A binder for this site must match charged and greasy groups packed side by side. The target, an Alba-like domain DNA/RNA-binding protein from a Thermoprotei archaeon, presents β-strands where arginine, lysine and aspartate lie among valines. All structures and binding effects here come from computation, not laboratory measurement.

Target: MNAEERCVVYVGGKALARYVLALLYKFNVEGCGGVDVVARGAYVYRAVSAVVAFLQLMGRGYAAVDVRIGTVALRSSSDERRVSKISIRVERMDVVP

Starting nanobody: QVQLVESGGGLVQPGGSLRLSCAASGFTVESYNMAWFRQAPGKEREGVSWLKSGSSSTTYVDSVKDRFTISRHNANNTVYLQMNMLKPEDTAIYYCAANNNFTLSSEERLYDYWGQGTQVTVSS

Predicted starting complex, target first:
């Protein structure tokens, strides 16, 4: 698997700040040039919030450059349901001639 | 309605070959990341091979490199896994999976659609 495999943040029920820190870690420690921020169901809102917070913190050096939406069929022990899914592409903006 | 249907599994002797098929409906295989996973008895499911959406870029887990080849056939909306030089360690249920994320990942929770699986058994 290539180096970009680890450049994904899967957003769940933890505090918003944790996902903002995860984005920082992906860019600054793991050397990612871009990161997929992925969430399902109720956490779609939190993923958008985390990306917005990250962009406000970091300023012009980063952008949300693309978004993909869809559905996922989730199965539990008693039921199957469909939930929304989002994937947000955040990239570091290089100043290159 | 999205659906993935695997076929082509079976019993084969060590050193033999099989070709698995994953027929997709409800989306085009060109526009999705496509992957094969496998689960051996008593073990966790693991990634085997990956095809990036919109690309000919392929990736393999080390244990199957040079023996397995993943390919995409857009005309019949099908992904294949050609498995050569099969070993008893390759015995598993093989699953086809797909997502529309920007990046390939080996992490199974990032895959949105899964087939039912096809059994591959390698024994004398």
């Amino acid at each position: 698997m290539n180096a970009e495999e680890r450049c994904v943040v899967y957003v769940g029920g933890k505090a918003l700040a944790r996902y903002v820190l995860a984005l920082l870690y992906k860019f600054n420690v793991e050397g990612c040039g871009g990161v997929d921020v992925v969430a399902r169901g109720a956490y779609v809102y939190r993923a958008v919030s985390a990306v917005v917070a990250f962009l406000q913190l970091m300023g012009r050096g980063y952008a949300a450059v693309d978004v993909r939406i869809g559905t996922v069929a989730l199965r539990s022990s008693s039921d199957e349901r469909r939930v929304s899914k989002i994937s947000i592409r955040v990239e570091r903006m290089d100043v290159v001639p | 309605q999205v659906q993935l249907v695997e076929s082509g599994g079976g019993l084969v002797q060590p050193g033999g070959s099989l070709r698995l098929s994953c027929a997709a409906s409800g989306f085009t295989v060109e526009s999705y990341n496509m992957a094969w996973f496998r689960q051996a008895p008593g073990k966790e499911r693991e990634g085997v091979s990956w095809l990036k959406s919109g690309s000919s870029s392929t990736t393999y887990v080390d244990s199957v490199k040079d023996r397995f080849t993943i390919s995409r056939h857009n005309a019949n909306n099908t992904v294949y896994l050609q498995m050569n030089m099969l070993k008893p360690e390759d015995t598993a249920i093989y699953y086809c999976a797909a997502n529309n994320n920007f990046t390939l990942s080996s992490e199974e929770r990032l895959y949105d659609y899964w087939g039912q699986g096809t059994q591959v058994t390698v024994s004398s």

Numbering is sequential along each chain, without an antibody scheme. Each variant carries swaps made on the template, the best design so far. Swapped residues are the binder's, in its CDR3 loop unless noted; the residues they touch are the target's.

## Variant 1

Q: S105 grazes M1 and E5, while L110 rests on V8, Y10 and V38. With S105P+L110Y, does the binder become less sticky?

A: Yes, it is predicted to be far less sticky. No reliable pose emerges. Tyrosine may be too bulky for leucine's place, or proline may distort the loop.

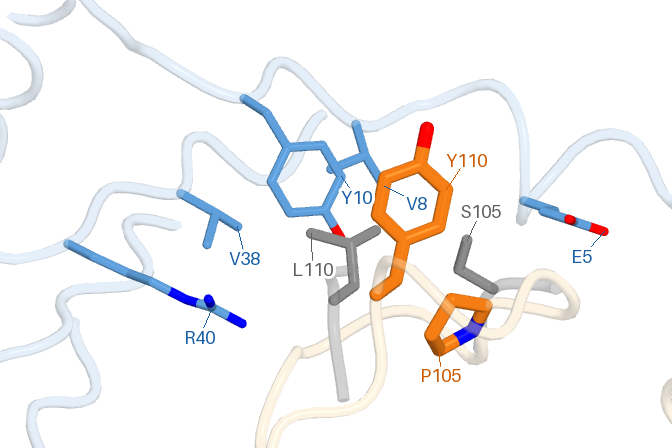
S105P+L110Y near target E5, V8, Y10 and V38, with old side chains gray, new ones orange and target residues blue. Throughout, dashed lines are the polar contacts of just the one model drawn; the discussion ignores those that don't recur across predictions.

## Variant 2

Q: Y111 brushes R40, and Y113 hydrogen-bonds to the T71 backbone. What do you predict for complex formation with Y111V+Y113E?

A: It is predicted to be strongly disfavoured, with no dependable docking. Losing two aromatic rings may deprive the loop of support.

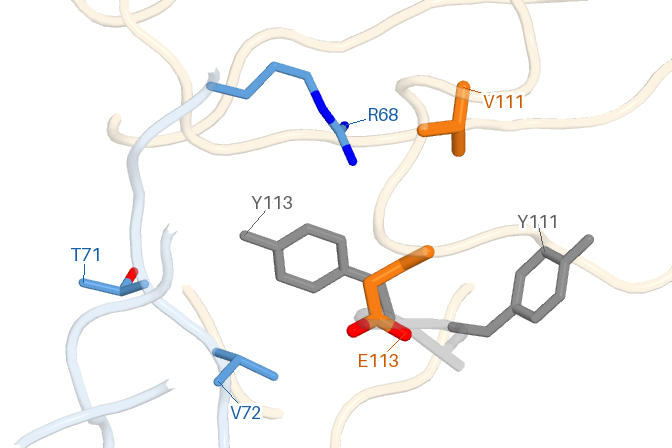
Y111V+Y113E beside target R68, T71 and V72.

## Variant 3

Q: L104 lightly touches M1 and E5; S106 hydrogen-bonds to E5 through side chain and backbone. Is L104F+S106A neutral for binding?

A: No, it is predicted to be very detrimental, leaving the placement uncertain. Alanine lacks serine's hydroxyl, and phenylalanine may crowd its neighbours.

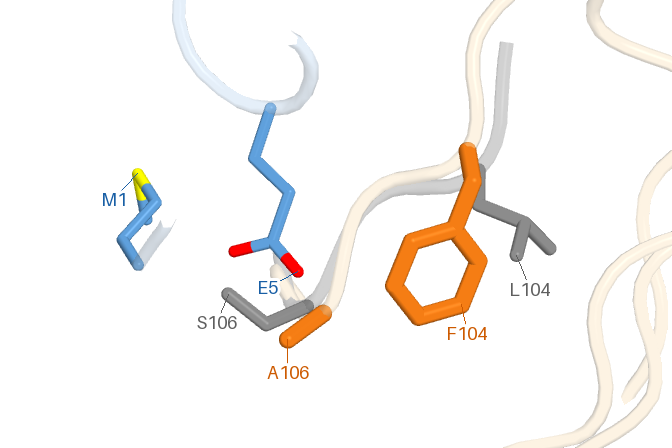
L104F+S106A beside target M1 and E5.

## Variant 4

Q: R109 lies against Y10 and bonds through its backbone to R40, next to L110 on its hydrophobic patch. What does R109T+L110K do to the complex's strength?

A: It greatly weakens the modelled complex, and no clear pose remains. Threonine probably covers less of Y10, while lysine brings charge to a greasy surface.

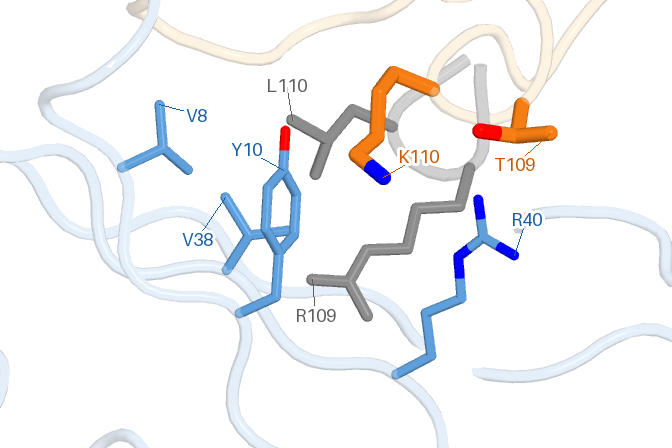
R109T+L110K near target V8, Y10, V38 and R40.

## Variant 5

Q: S105 skims M1 and E5, and L110 covers V8, Y10 and V38. Does S105D+L110P favour binding or disfavour it?

A: It heavily disfavours predicted binding, with no trustworthy arrangement. Proline lacks leucine's reach, and aspartate may repel E5.

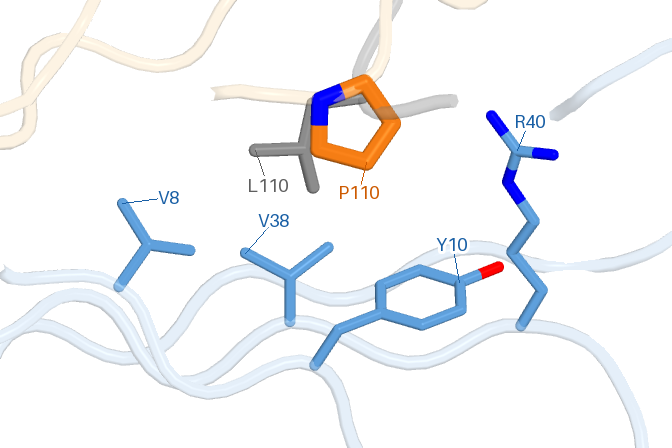
L110P, overlaid on the template's pose, near target V8, Y10 and V38.

## Variant 6

Q: R109 leans on Y10, and D112 forms salt bridges with R40 and K85. Does R109F+D112S make the binder less sticky?

A: Yes, much less sticky in the prediction, which finds no firm pose. Serine cannot supply aspartate's charge, a plausible cost, though the phenylalanine may contribute.

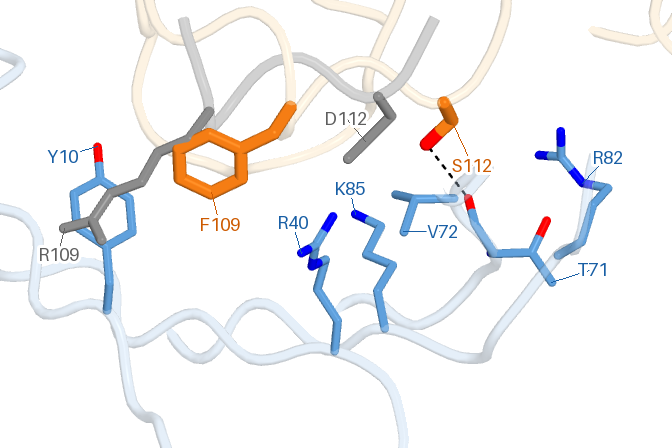
R109F+D112S near target Y10, R40 and K85.

## Variant 7

Q: R109 and L110 both touch Y10, with L110 also on V8 and V38. How should R109L+L110D affect complex formation?

A: It is predicted to be sharply disfavoured, and the docking is unresolved. Burying a carboxylate against valines is likely costly; the lost arginine may matter too.

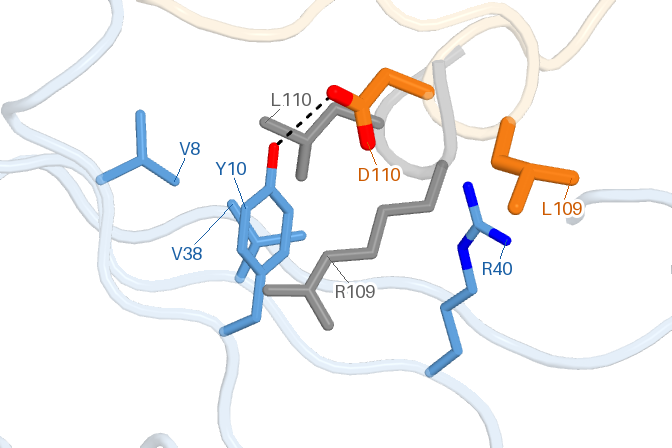
R109L+L110D near target V8, Y10, V38 and R40.

## Variant 8

Q: L104 and S105 make only glancing contact with M1 and E5. Is L104I+S105T a neutral change?

A: No, it is predicted to be beneficial, and becomes the template. I104 now nestles against M1, while T105 remains peripheral. Both new residues are β-branched and may steady the loop, but their effects cannot be separated.

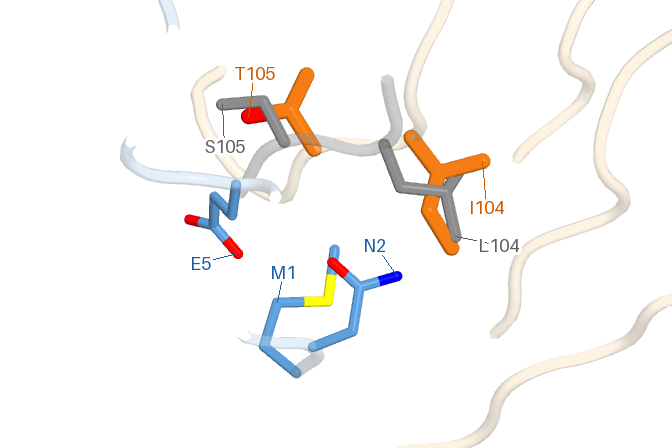
L104I+S105T beside target M1, N2 and E5.

## Variant 9

Q: N100 hydrogen-bonds to R68, K85 and the I69 backbone; I104 sits on M1. What does N100E+I104Q do to the complex's strength?

A: Predicted strength falls steeply, without a credible pose. Glutamate suits the nearby positive charges but may be too long for asparagine's bonds, and glutamine makes a hydrophobic contact polar.

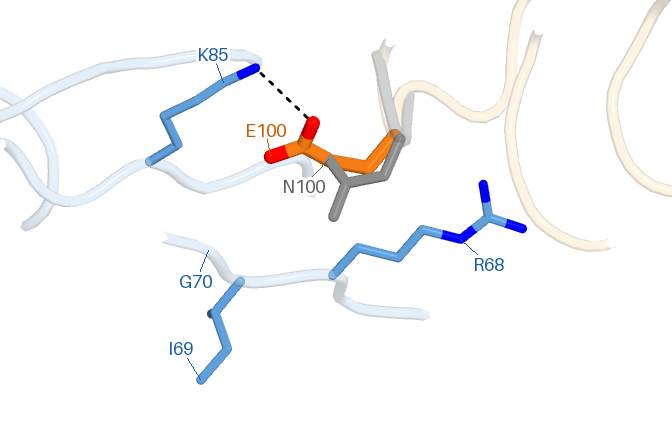
N100E among target R68, I69, G70 and K85.

## Variant 10

Q: T105 hardly meets M1 and E5, whereas L110 lies across V8, Y10 and V38. Does T105W+L110N favour binding?

A: It strongly disfavours computed binding, leaving no settled placement. Asparagine is probably too polar for leucine's patch, and tryptophan may not fit.

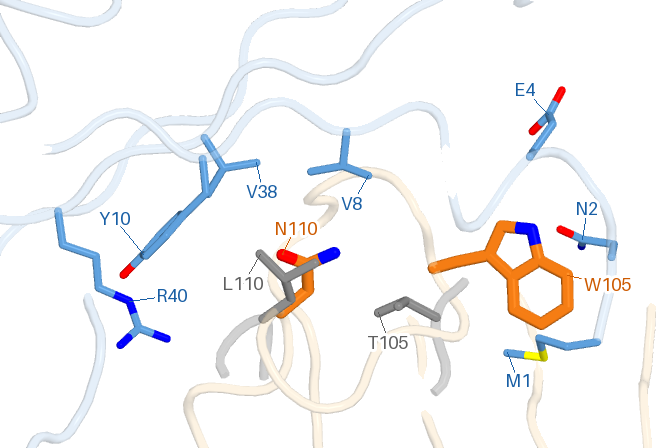
T105W+L110N, overlaid on the template's pose, near target M1, V8, Y10 and V38.

## Variant 11

Q: F102 spreads over D36, D66 to R68 and S87 to R89. D112 now pairs with K85, touches V72 and shares a backbone bond with A73. With F102M+D112N, is the binder less sticky?

A: Yes, far less so by prediction, with no convincing docking. Though chemically mild, these swaps remove a flat ring and a charge, either of which could be important.

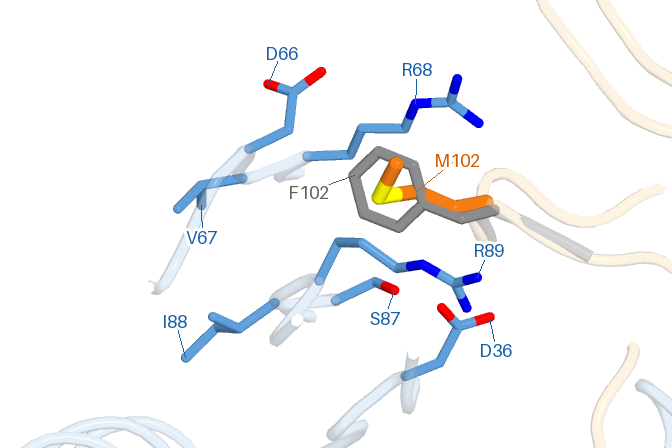
F102M, overlaid on the template's pose, near target D36, V67, R68 and R89.

## Variant 12

Q: T103 touches E4 and hydrogen-bonds to D36 through side chain and backbone; L110 covers V8, Y10 and V38. What is your forecast for complex formation with T103Y+L110V?

A: It is predicted to be greatly disfavoured. Y103 reaches C7, G34, V35 and R89 as well, but loses the side-chain bond to D36, and V110 misses V8. Elsewhere, binder N101 and T105 gain contacts while N100, I104 and D112 lose some. The added packing apparently cannot repay those losses.

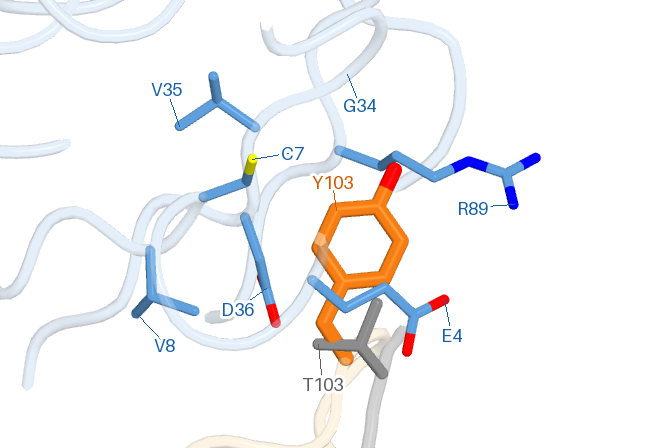
T103Y near target E4, C7, D36 and R89.

## Variant 13

Q: L110 occupies its hydrophobic patch, while Y113 hydrogen-bonds to T71 and rests on A73. Is L110D+Y113L neutral?

A: No, it is expected to be highly detrimental, and no secure pose appears. Charge on the patch is again a suspect, though this pair cannot isolate it.

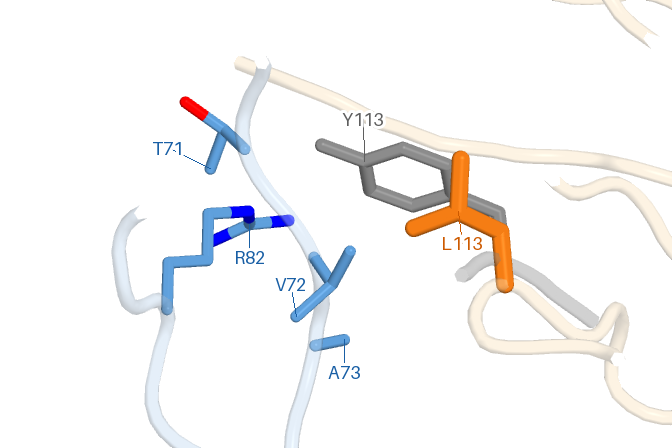
Y113L beside target T71, V72, A73 and R82.

## Variant 14

Q: N100 bonds to R68, I69 and K85, and L110 lies on V8, Y10 and V38. What does N100Y+L110H do to the complex's strength?

A: It severely weakens the predicted complex, whose geometry becomes uncertain. Rings may fit poorly in both places, and histidine is also more polar than leucine.

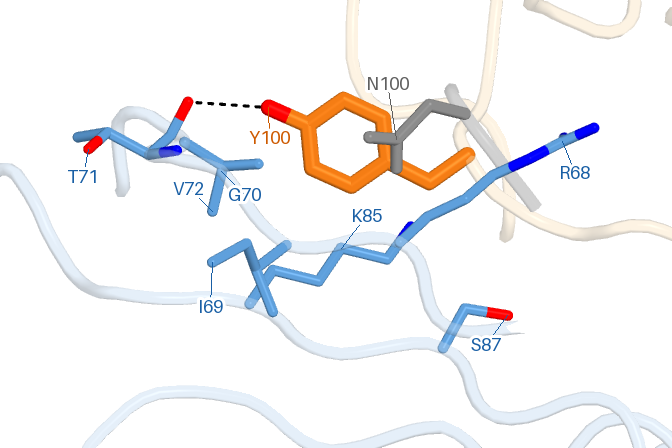
N100Y among target R68, I69, T71 and K85.

## Variant 15

Q: N100 has K85 and R68 as partners; S106 touches M1 and hydrogen-bonds to E5. Does N100K+S106T favour binding or disfavour it?

A: It disfavours modelled binding by a wide margin, with no reliable placement. Lysine may be repelled by those positive partners, and threonine keeps the hydroxyl but adds bulk.

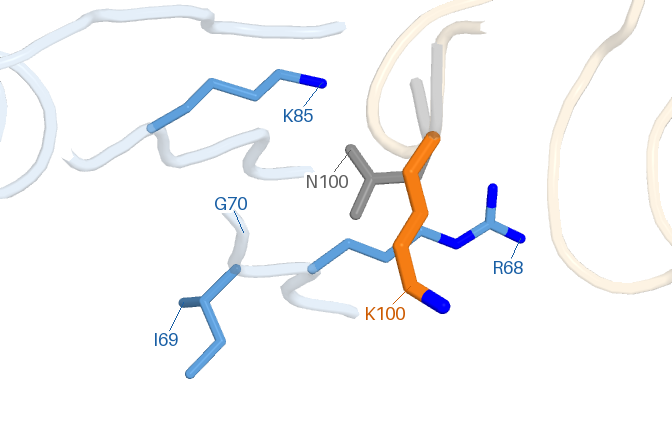
N100K, overlaid on the template's pose, near target R68, I69 and K85.

## Variant 16

Q: N101 hydrogen-bonds to R68 and K85, and D112 forms a salt bridge with K85. Does N101D+D112Y leave the binder less sticky?

A: Yes, the prediction is much less sticky, without a clear docking. A new carboxylate at 101 seemingly cannot make up for replacing the one at 112 with a ring.

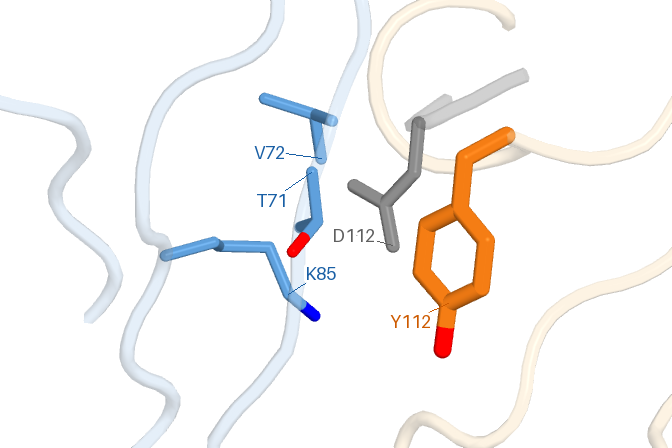
D112Y beside target T71, V72 and K85.

## Variant 17

Q: N99 has no lasting target contact; Y113 bonds to T71 and touches A73. How do you expect N99D+Y113L to affect complex formation?

A: It is predicted to be favoured, and this variant becomes the template. L113 keeps A73 but gives up the T71 bonds, and D99 still has no stable partner. Binder Q1 gains packing on R82, V2 meets T71 and N101 bonds to S87, while T103 leaves E4. Leucine may make room for the binder's N-terminus, or aspartate may complement the positive surface from a distance. Tolerance of Y113L here also points to L110D as the problem in variant 13.

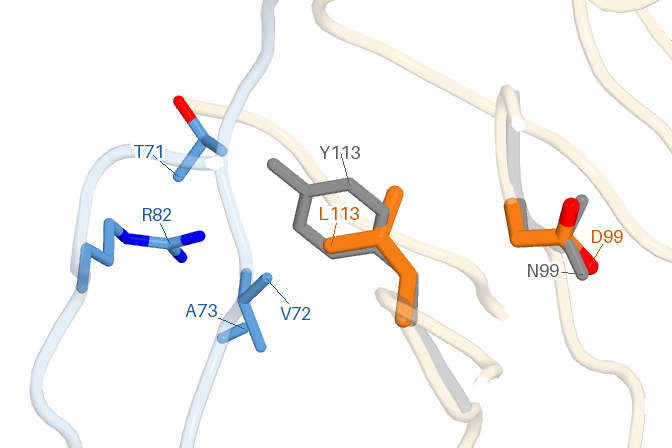
N99D+Y113L with target T71, V72, A73 and R82.

## Variant 18

Q: S106 hydrogen-bonds to E5, while D112 engages K85, V72 and the A73 backbone. Is S106L+D112P neutral for binding?

A: No, it is predicted to be very harmful, with no dependable pose. Leucine has no hydroxyl for E5, and proline offers neither charge nor a backbone NH, so both sites may suffer.

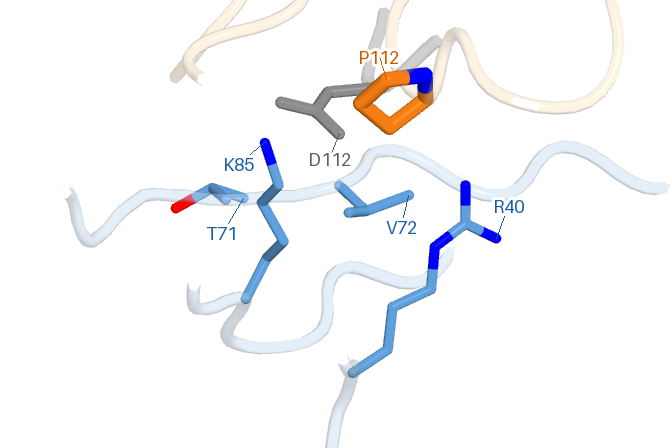
D112P, overlaid on the template's pose, near target R40, V72 and K85.

## Variant 19

Q: S53, in CDR2, just brushes R68; F102 packs broadly between D36, R68 and R89. What does S53G+F102L do to the complex's strength?

A: It weakens it greatly in the model, leaving the docking in doubt. Leucine, like methionine, may not fill the ring's space, although glycine could also loosen CDR2.

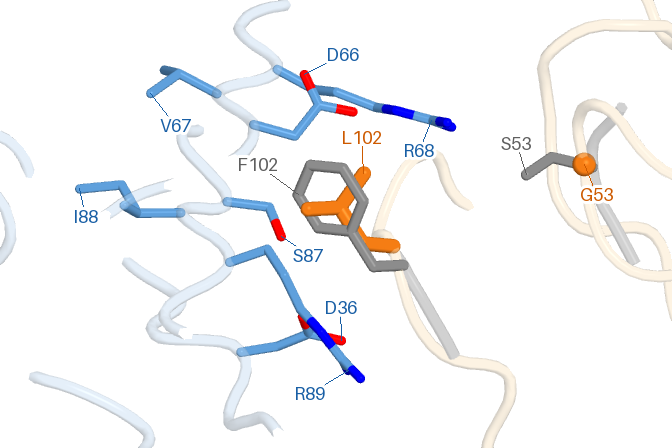
S53G+F102L with target D36, V67, R68 and R89.

## What the target wants

The best design is variant 17, carrying N99D+L104I+S105T+Y113L. Its predicted binding is far better than the start's, and its modelled interface is moderately confident.

Final nanobody: QVQLVESGGGLVQPGGSLRLSCAASGFTVESYNMAWFRQAPGKEREGVSWLKSGSSSTTYVDSVKDRFTISRHNANNTVYLQMNMLKPEDTAIYYCAADNNFTITSEERLYDLWGQGTQVTVSS

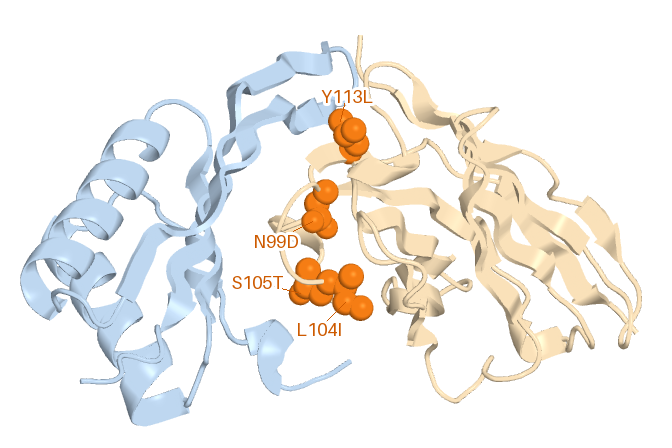
The final complex, with the target pale blue, the binder pale orange and changed side chains as orange spheres.

The predictions favour an interface carried by CDR3, though paired swaps make each preference an inference. On the binder, keep aromatic F102 in its broad seat and L110 on target V8, Y10 and V38, with R109 alongside. Keep D112's negative charge facing target K85. Compact polar side chains suit the hydrogen bonds: N100 and N101 to target K85, T103 to D36, and S106 to E5.

The predicted gains come from swaps at the margins, with isoleucine and threonine at 104 and 105, and aspartate and leucine at 99 and 113. Avoid charge, polarity or a different shape at 110, longer side chains at 100, and removing the ring at 102 or the carboxylate at 112.